# Mutating a minibinder against the OV-16 antigen

Target, the OV-16 antigen from Dorylaimia (possibly a single domain of it): MAEDVAGKFKEAGIVPDVLDKAPTEKLEVLFPGKPAVSLGDIFHTLDVRHAPKVSYPGKEGHYYSLIMIDPDNLSRENPCQAEWIQWMVLNIPYDAISAGMMSRHLVGYMIPGPQPRTGLHRFVFLLFEHHMRKLNQPSIKSRAKFKVREFMAKHKLSDPVAGNYFLSQHEG

Starting minibinder, 83 residues: MSKIIKAIILFFMKEYLERVRKKLEYYAESGDPKIARLARYILEDVEEELEDPDVPEDPDQIFYQNSFLEALKELEEIARRNQ

Co-folded model of the target and the binder:
């Protein structure tokens, strides 16, 4: 299971579309009433209308930041608004992720809502570990045209320690 | 959203956050180091929100104010079980 994460991220094109290097661990992502997300599962938009429960066995004294993006906005073929921030929670203490205590959402969870006739979108979760420090990030005013690479460079973040993704498309 | 409606929402958001803050201050004094640490984490986030309060233009962003209450409820449940 864990050894498939990098292969799946490369197969899905998340490397290199979003990241230079894939995470090595699968982030546990659980939507109510559904099995845990398994790297590239297709989810109906009705199944992802609420923020999922996320779990990770953090290292004591470390902080974590969770970013969920759609790199396929408006579409995979024309990603002119990519990367679209679906959810962003910064500066989570090591044991608050699994406890469900992600209290300040810098960018609140947005229900995946791919536009009609844009095909499958990738919805990517990335978890960043940062040692003994909190990130200083001003408010983000627009979900559009976020760049994970630029965010990593700005905050001097290492590659994500865990990740996952699912696929979804317009229903109707 | 009109300036008057935003001011009213902001006032009630601040009042609500102050109540959450007071409950967190109680748990921050817990003899259980995990509970105290988690309470202080949430408290810092509440204090940052109180220092820079804003009403989001996007209604979906209002959900993020409820995350403080959700985190407090989880903390209260952990504290109850440890008693």
């Amino acid at each position: 299971m864990a050894e498939d994460v990098a292969g799946k991220f490369k197969e899905a094109g998340i490397v290199p579309d979003v990241l230079d290097k894939a995470p090595t661990e699968k982030l546990e992502v659980l939507f109510p009433g559904k099995p845990a997300v398994s790297l590239g599962d297709i989810f109906h938009t009705l199944d992802v209308r609420h923020a999922p429960k996320v779990s990770y066995p953090g290292k004591e004294g470390h902080y974590y930041s969770l970013i969920m993006i759609d790199p396929d906005n408006l579409s995979r073929e024309n990603p002119c608004q990519a990367e679209w921030i679906q959810w962003m929670v910064l500066n989570i203490p090591y044991d608050a992720i699994s406890a469900g205590m992600m209290s300040r959402h810098l960018v609140g969870y947005m229900i995946p809502g791919p536009q009609p006739r844009t095909g499958l979108h990738r919805f990517v979760f990335l978890l960043f570990e940062h040692h003994m420090r909190k990130l200083n990030q001003p408010s983000i005013k627009s979900r559009a045209k976020f760049k994970v690479r630029e965010f990593m460079a700005k905050h001097k973040l290492s590659d994500p320690v865990a990740g996952n993704y699912f696929l979804s498309q317009h229903e109707g | 959203m009109s300036k008057i409606i935003k001011a009213i929402i902001l006032f009630f958001m601040k009042e609500y956050l102050e109540r959450v803050r007071k409950k967190l201050e109680y748990y921050a004094e817990s003899g259980d180091p995990k509970i105290a640490r988690l309470a202080r984490y949430i408290l810092e986030d509440v204090e940052e929100e109180l220092e820079d309060p804003d009403v989001p233009e996007d209604p979906d962003q209002i959900f993020y104010q409820n995350s403080f209450l959700e985190a407090l409820k989880e903390l209260e449940e952990i504290a109850r079980r440890n008693q």

The starting design bound, in the model, mainly along a loop-rich stretch of the target from P93 to G108. Binder helix 2 set L38 and Y41 against a nonpolar patch formed by target P93, A96 and M101. Around them, salt bridges linked binder R37 to target D95, binder E44 to target K134, and binder E48 and E49 to target R104. Helix 4 covered target M101, S103 and R104.

All structures and effects on binding described here were computed with a model, and none was measured.

## Step 1: L38Q

With L38Q, the design was predicted to bind far worse. Binder L38, on helix 2, had rested against target A96 and M101, whereas the variant could not be placed reliably on the target. A polar amide was probably a poor match for that nonpolar patch. The starting design remained the current lead.

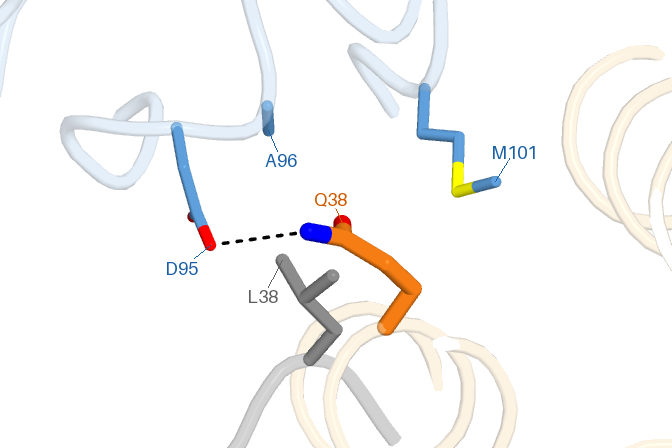
L38Q near target D95, A96 and M101, with the old side chain in gray, the new one in orange and target residues in blue. The close-ups each come from a single predicted structure, whose polar contacts are dashed; the discussion ignores those that don't recur across predictions.

## Step 2: A71T

A71T left predicted binding about the same. On helix 4, binder A71 had touched target M101 and S103, while the larger, branched threonine only grazed M101 and M102. Helix 2 gained some contacts and lost others, which may have evened out. The mutation was not kept.

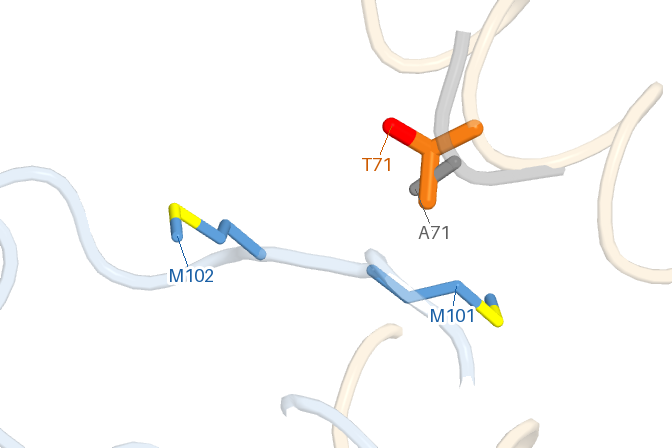
A71T beside target M101 and M102, with the old binder laid onto the new pose.

## Step 3: A28I/A71P

By the model, A28I/A71P was more likely to bind. Binder position 28, on helix 1, had no steady target contact before or after. The pose shifted, and binder P71 met target M102 and H105 where alanine had met M101 and S103. Binder L38 left target M101 for A99 and M102, and binder Y41 exchanged a hydrogen bond to the M101 backbone for one to target D95.

Proline's rigid, nonpolar ring may have helped seat the binder around target M102, although neither mutation was tested alone. The pair became the current lead.

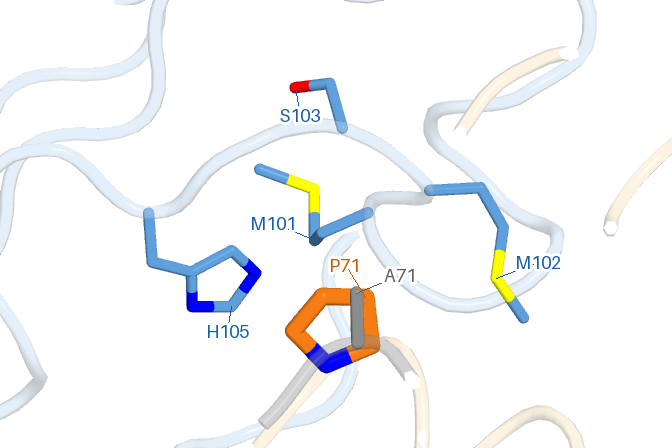
A71P with target M101, M102, S103 and H105, the old binder superimposed on the new pose.

## Step 4: L38F

L38F made no clear difference to predicted binding. Phenylalanine lay against target A99 and M102 just as leucine had, suggesting that this patch accepted either hydrophobic shape. Elsewhere, binder Y41 gained contact with target M102, while binder S67 lost its backbone hydrogen bond to target H105. The current lead kept its leucine.

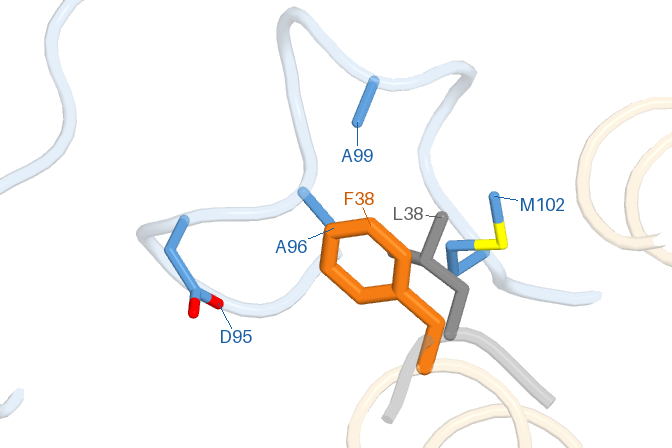
L38F next to target D95, A96, A99 and M102.

## Step 5: L38F/E49W/E74A

The L38F/E49W/E74A variant was predicted to bind better. Binder F38 now reached target D95 and A96 as well as A99 and M102. E49W, on helix 2, gave up a salt bridge to target R104 and formed no steady contact in its place. On helix 4, A74 retained the glutamate's contacts with target G100 and M102.

Since L38F alone had been neutral, the gain seemed to need at least one of its partners. Removing a charge beside nonpolar target M102 was one possible reason. All three mutations were carried forward.

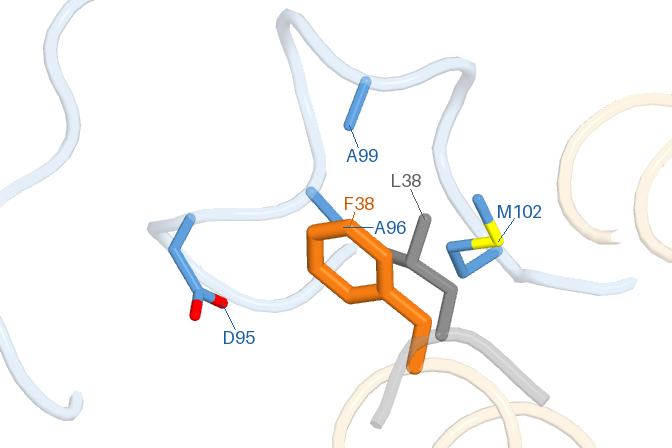
L38F, from the triple mutant, with target D95, A96, A99 and M102.

## Step 6: F38Y/I42Q/E44L

F38Y/I42Q/E44L, all on helix 2, made binding far less likely in the model. Binder Y38 kept target A99 and M102 but lost D95 and A96. Binder Q42 put a polar group where isoleucine had met target M102, and L44 could not form the salt bridge to target K134. Both the added polarity and the lost charge pair could have contributed. The current lead stood.

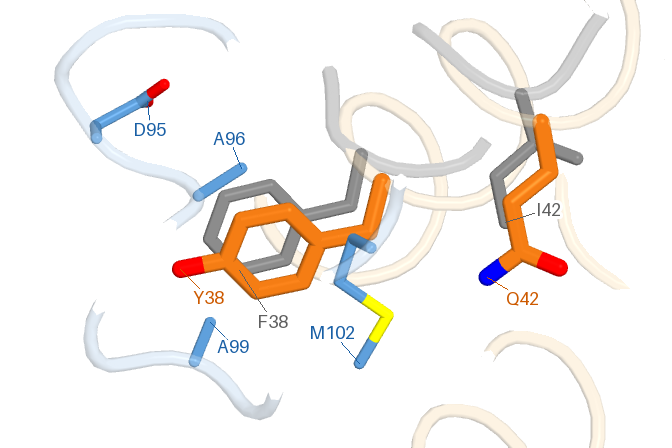
F38Y and I42Q alongside target D95, A96, A99 and M102.

## Step 7: I42V/P71E

Predicted binding was far worse with I42V/P71E. The shorter binder V42 lost target M102 and only brushed M101, while the charged E71 kept target S103 but also lost M102. Binder L75 came away from M102 too, and binder F68 from target R104. The nonpolar cluster around the methionine appeared to have loosened, and both mutations were dropped.

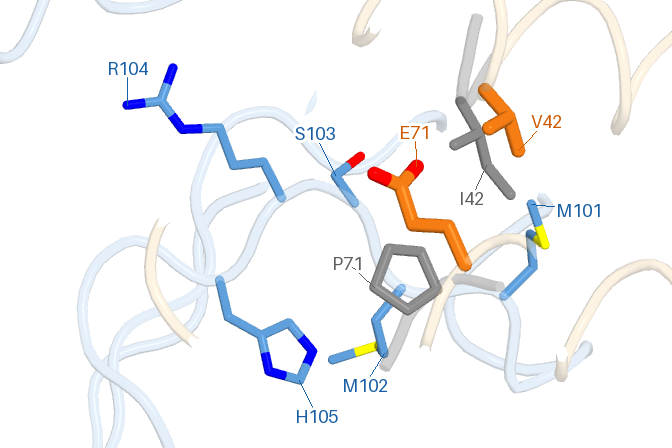
P71E and I42V with target M101, M102, S103, R104 and H105.

## Step 8: E48Y/F68L

The model found E48Y/F68L much less likely to bind. On helix 2, binder E48 had formed a salt bridge with target K134 in the current lead, whereas tyrosine only skimmed target L106 and S139. On helix 4, L68 lost the phenylalanine's contact with target R104. The binder adopted a different pose, and either loss might have been responsible. Neither mutation was retained.

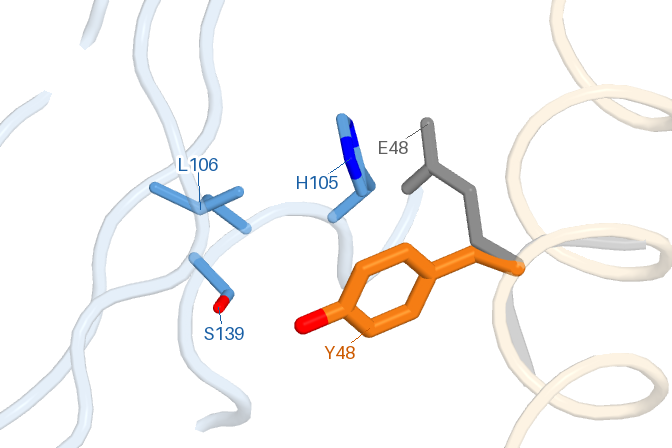
E48Y near target H105, L106 and S139, with the old binder overlaid on the new pose.

## Step 9: Y64F/L75P

Y64F/L75P was predicted to bind far worse. Binder Y64, on helix 3, had lightly touched target G108, and binder L75 had leaned on target M102. The variant gave no dependable pose. A proline at 75, further into helix 4 than P71, may have disrupted the helix, though an effect of losing the tyrosine hydroxyl could not be excluded. The current lead was unchanged.

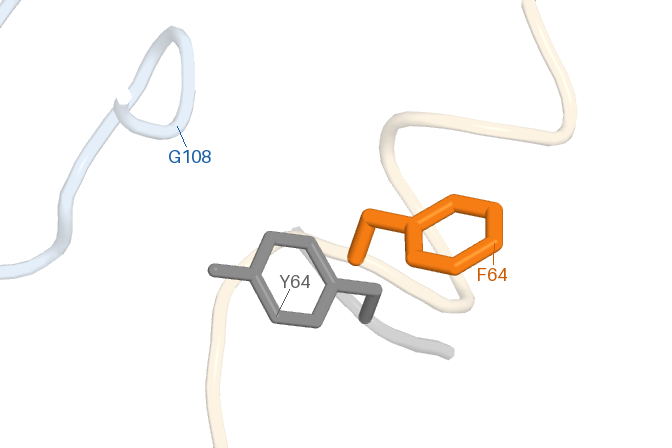
Y64F beside target G108, with the variant laid onto the earlier design's pose.

## Step 10: F38Q/F68M

With F38Q/F68M, the modelled likelihood of binding fell sharply. Binder Q38 hydrogen-bonded to target D95 and touched M101, but gave up A96, A99 and M102. Binder Y41 and I42 also lost target M102, while M68 still reached target R104. As in step 1, glutamine seemed a poor substitute for a hydrophobic residue at 38, although F68M may have shared the cost. The pair was set aside.

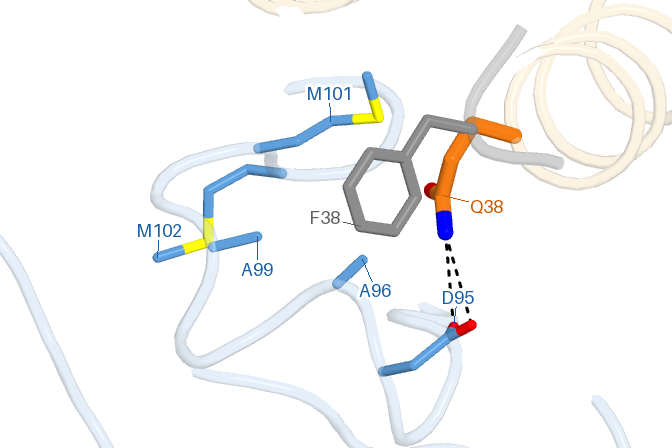
F38Q among target D95, A96, A99, M101 and M102.

## Step 11: I5L

I5L was about as likely to bind as the current lead, by the model. Neither side chain at this helix 1 position made steady contact with the target, consistent with a conservative swap away from the interface. It was not carried forward.

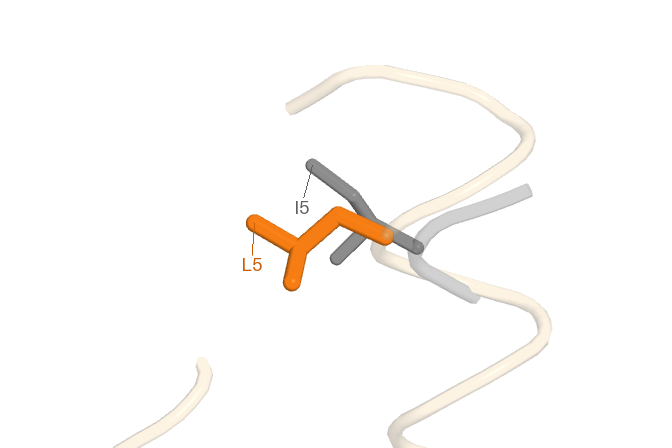
I5L, with no target residue close enough to be drawn.

## Step 12: D45E/Y64L/F68H

D45E/Y64L/F68H gave much worse predicted binding. On helix 2, E45 kept the aspartate's hydrogen bond to the target R104 backbone and added one to S103. Binder L64 met target Y109 in place of G108, and H68 lost target R104, only just reaching S103. As the pose shifted, binder F38 lost target M102 and binder Y41 lost target D95. The new contacts apparently did not make up for these losses, so the current lead stayed.

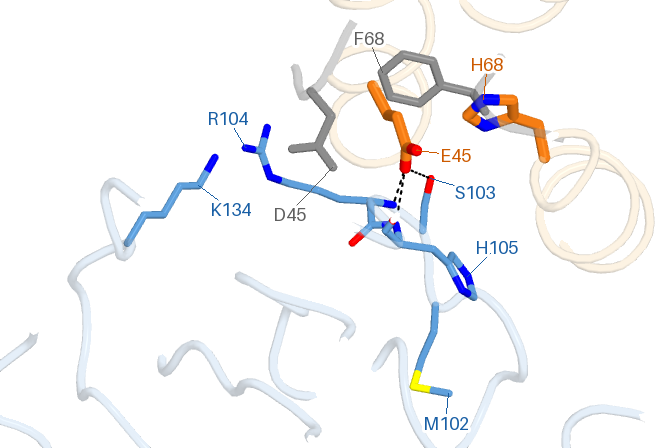
D45E and F68H with target M102, S103, R104, H105 and K134.

## Step 13: F68L

On its own, F68L was predicted to bind far worse. Binder F68 had lain against target R104, and leucine made no lasting target contact. An aromatic ring offers arginine a broad, flat surface and can attract its positive charge, which may explain why leucine could not stand in. F68L could thus have been enough to account for step 8. It was discarded.

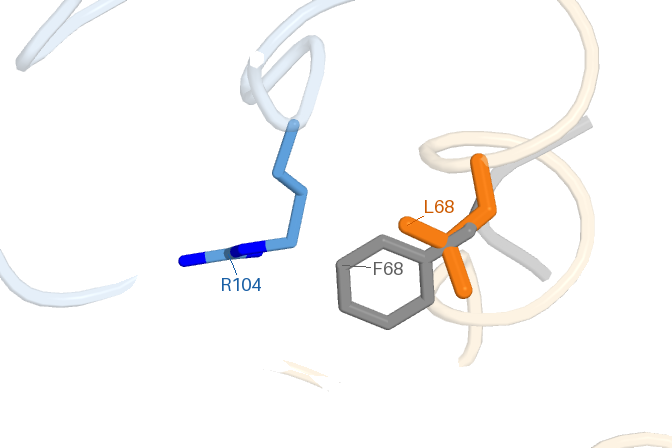
F68L beside target R104.

## Step 14: Y41N/E70V

By the model, Y41N/E70V was far less likely to bind. Binder Y41 had spanned target P93, D95, A96 and M102 and hydrogen-bonded to D95, but the small asparagine reached only P93. On helix 4, V70 lost the glutamate's contact with target H105. Losing the tyrosine looked the likelier cause, though it was not isolated. Neither mutation was kept.

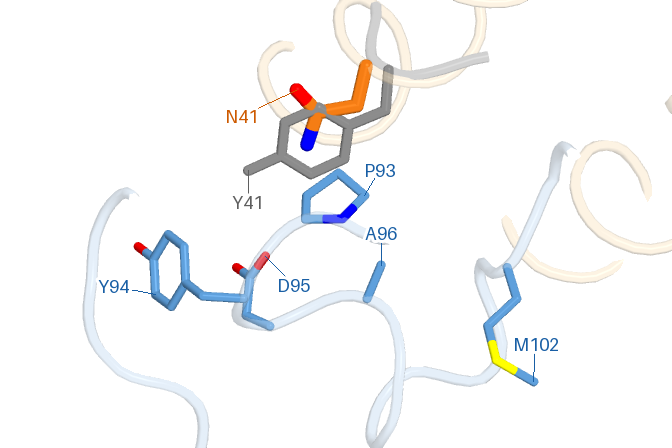
Y41N with target P93, Y94, D95, A96 and M102.

## Step 15: Y16E

The model predicted better binding for Y16E. Neither residue at this helix 1 position held a steady contact with the target. Elsewhere, binder D45 gained a hydrogen bond to target S103, and binder Q65 came against target I140. The effect was presumably indirect, and the contacts did not show how it arose. This variant became the current lead.

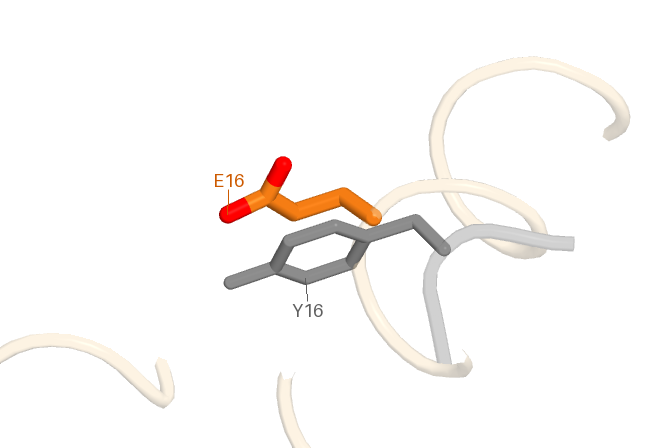
Y16E, with no target residue near enough to be shown.

## Step 16: S67K

S67K made the design far less likely to bind, by the model. Binder S67, in the loop before helix 4, had shared a backbone-to-backbone hydrogen bond with target H105, and the variant had no reliable placement. Lysine has the same backbone groups, so its length, or its positive charge near target R104, was the probable obstacle. Serine was retained.

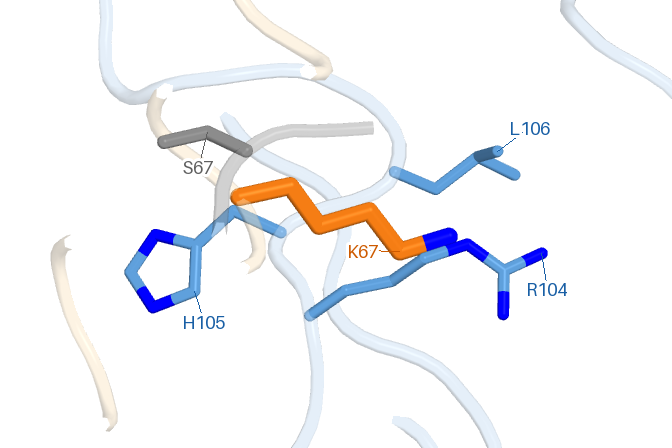
S67K near target R104, H105 and L106, with the variant superimposed on the earlier design's pose.

## The final design and what the target wants

The best design came from step 15 and carried Y16E/A28I/L38F/E49W/A71P/E74A. It was predicted to bind far better than the start, with a confidently modelled interface.

Final sequence: MSKIIKAIILFFMKEELERVRKKLEYYIESGDPKIARFARYILEDVEEWLEDPDVPEDPDQIFYQNSFLEPLKALEEIARRNQ

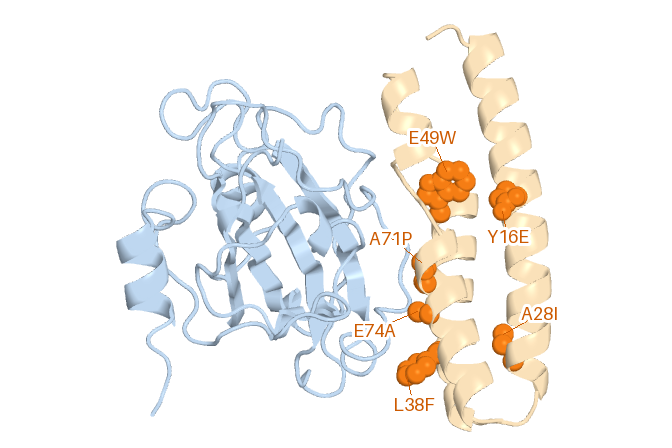
The whole final complex, with the target in pale blue, the binder in pale orange and side chains that differ from the start as orange spheres.

The predictions favored a nonpolar cluster around target M102, built from binder F38, Y41, I42, P71 and L75. Position 38 accepted leucine or phenylalanine, and tyrosine at 41 supplied both a broad surface and a hydrogen bond to target D95. Against target R104, they favored phenylalanine at binder 68, joined in the final model by D45 and W49.

Complementary charges flanked these contacts, with binder R37 at target D95 and binder E44 and E48 at target K134. The binder loop from Q65 to S67 followed target R104 to V107, with a small serine at 67 preferred over lysine. Binder D54, Q65 and N66 also reached the target loop around S139, though they were never varied. Off the interface, glutamate was favored over tyrosine at binder 16.

The clearest things to avoid, each shown by a single mutation, were glutamine at 38, leucine at 68 and lysine at 67. With less certainty, the combined mutations argued against new polar residues around target M102, a small residue at binder 41, proline at 75 and removal of the acids facing target K134.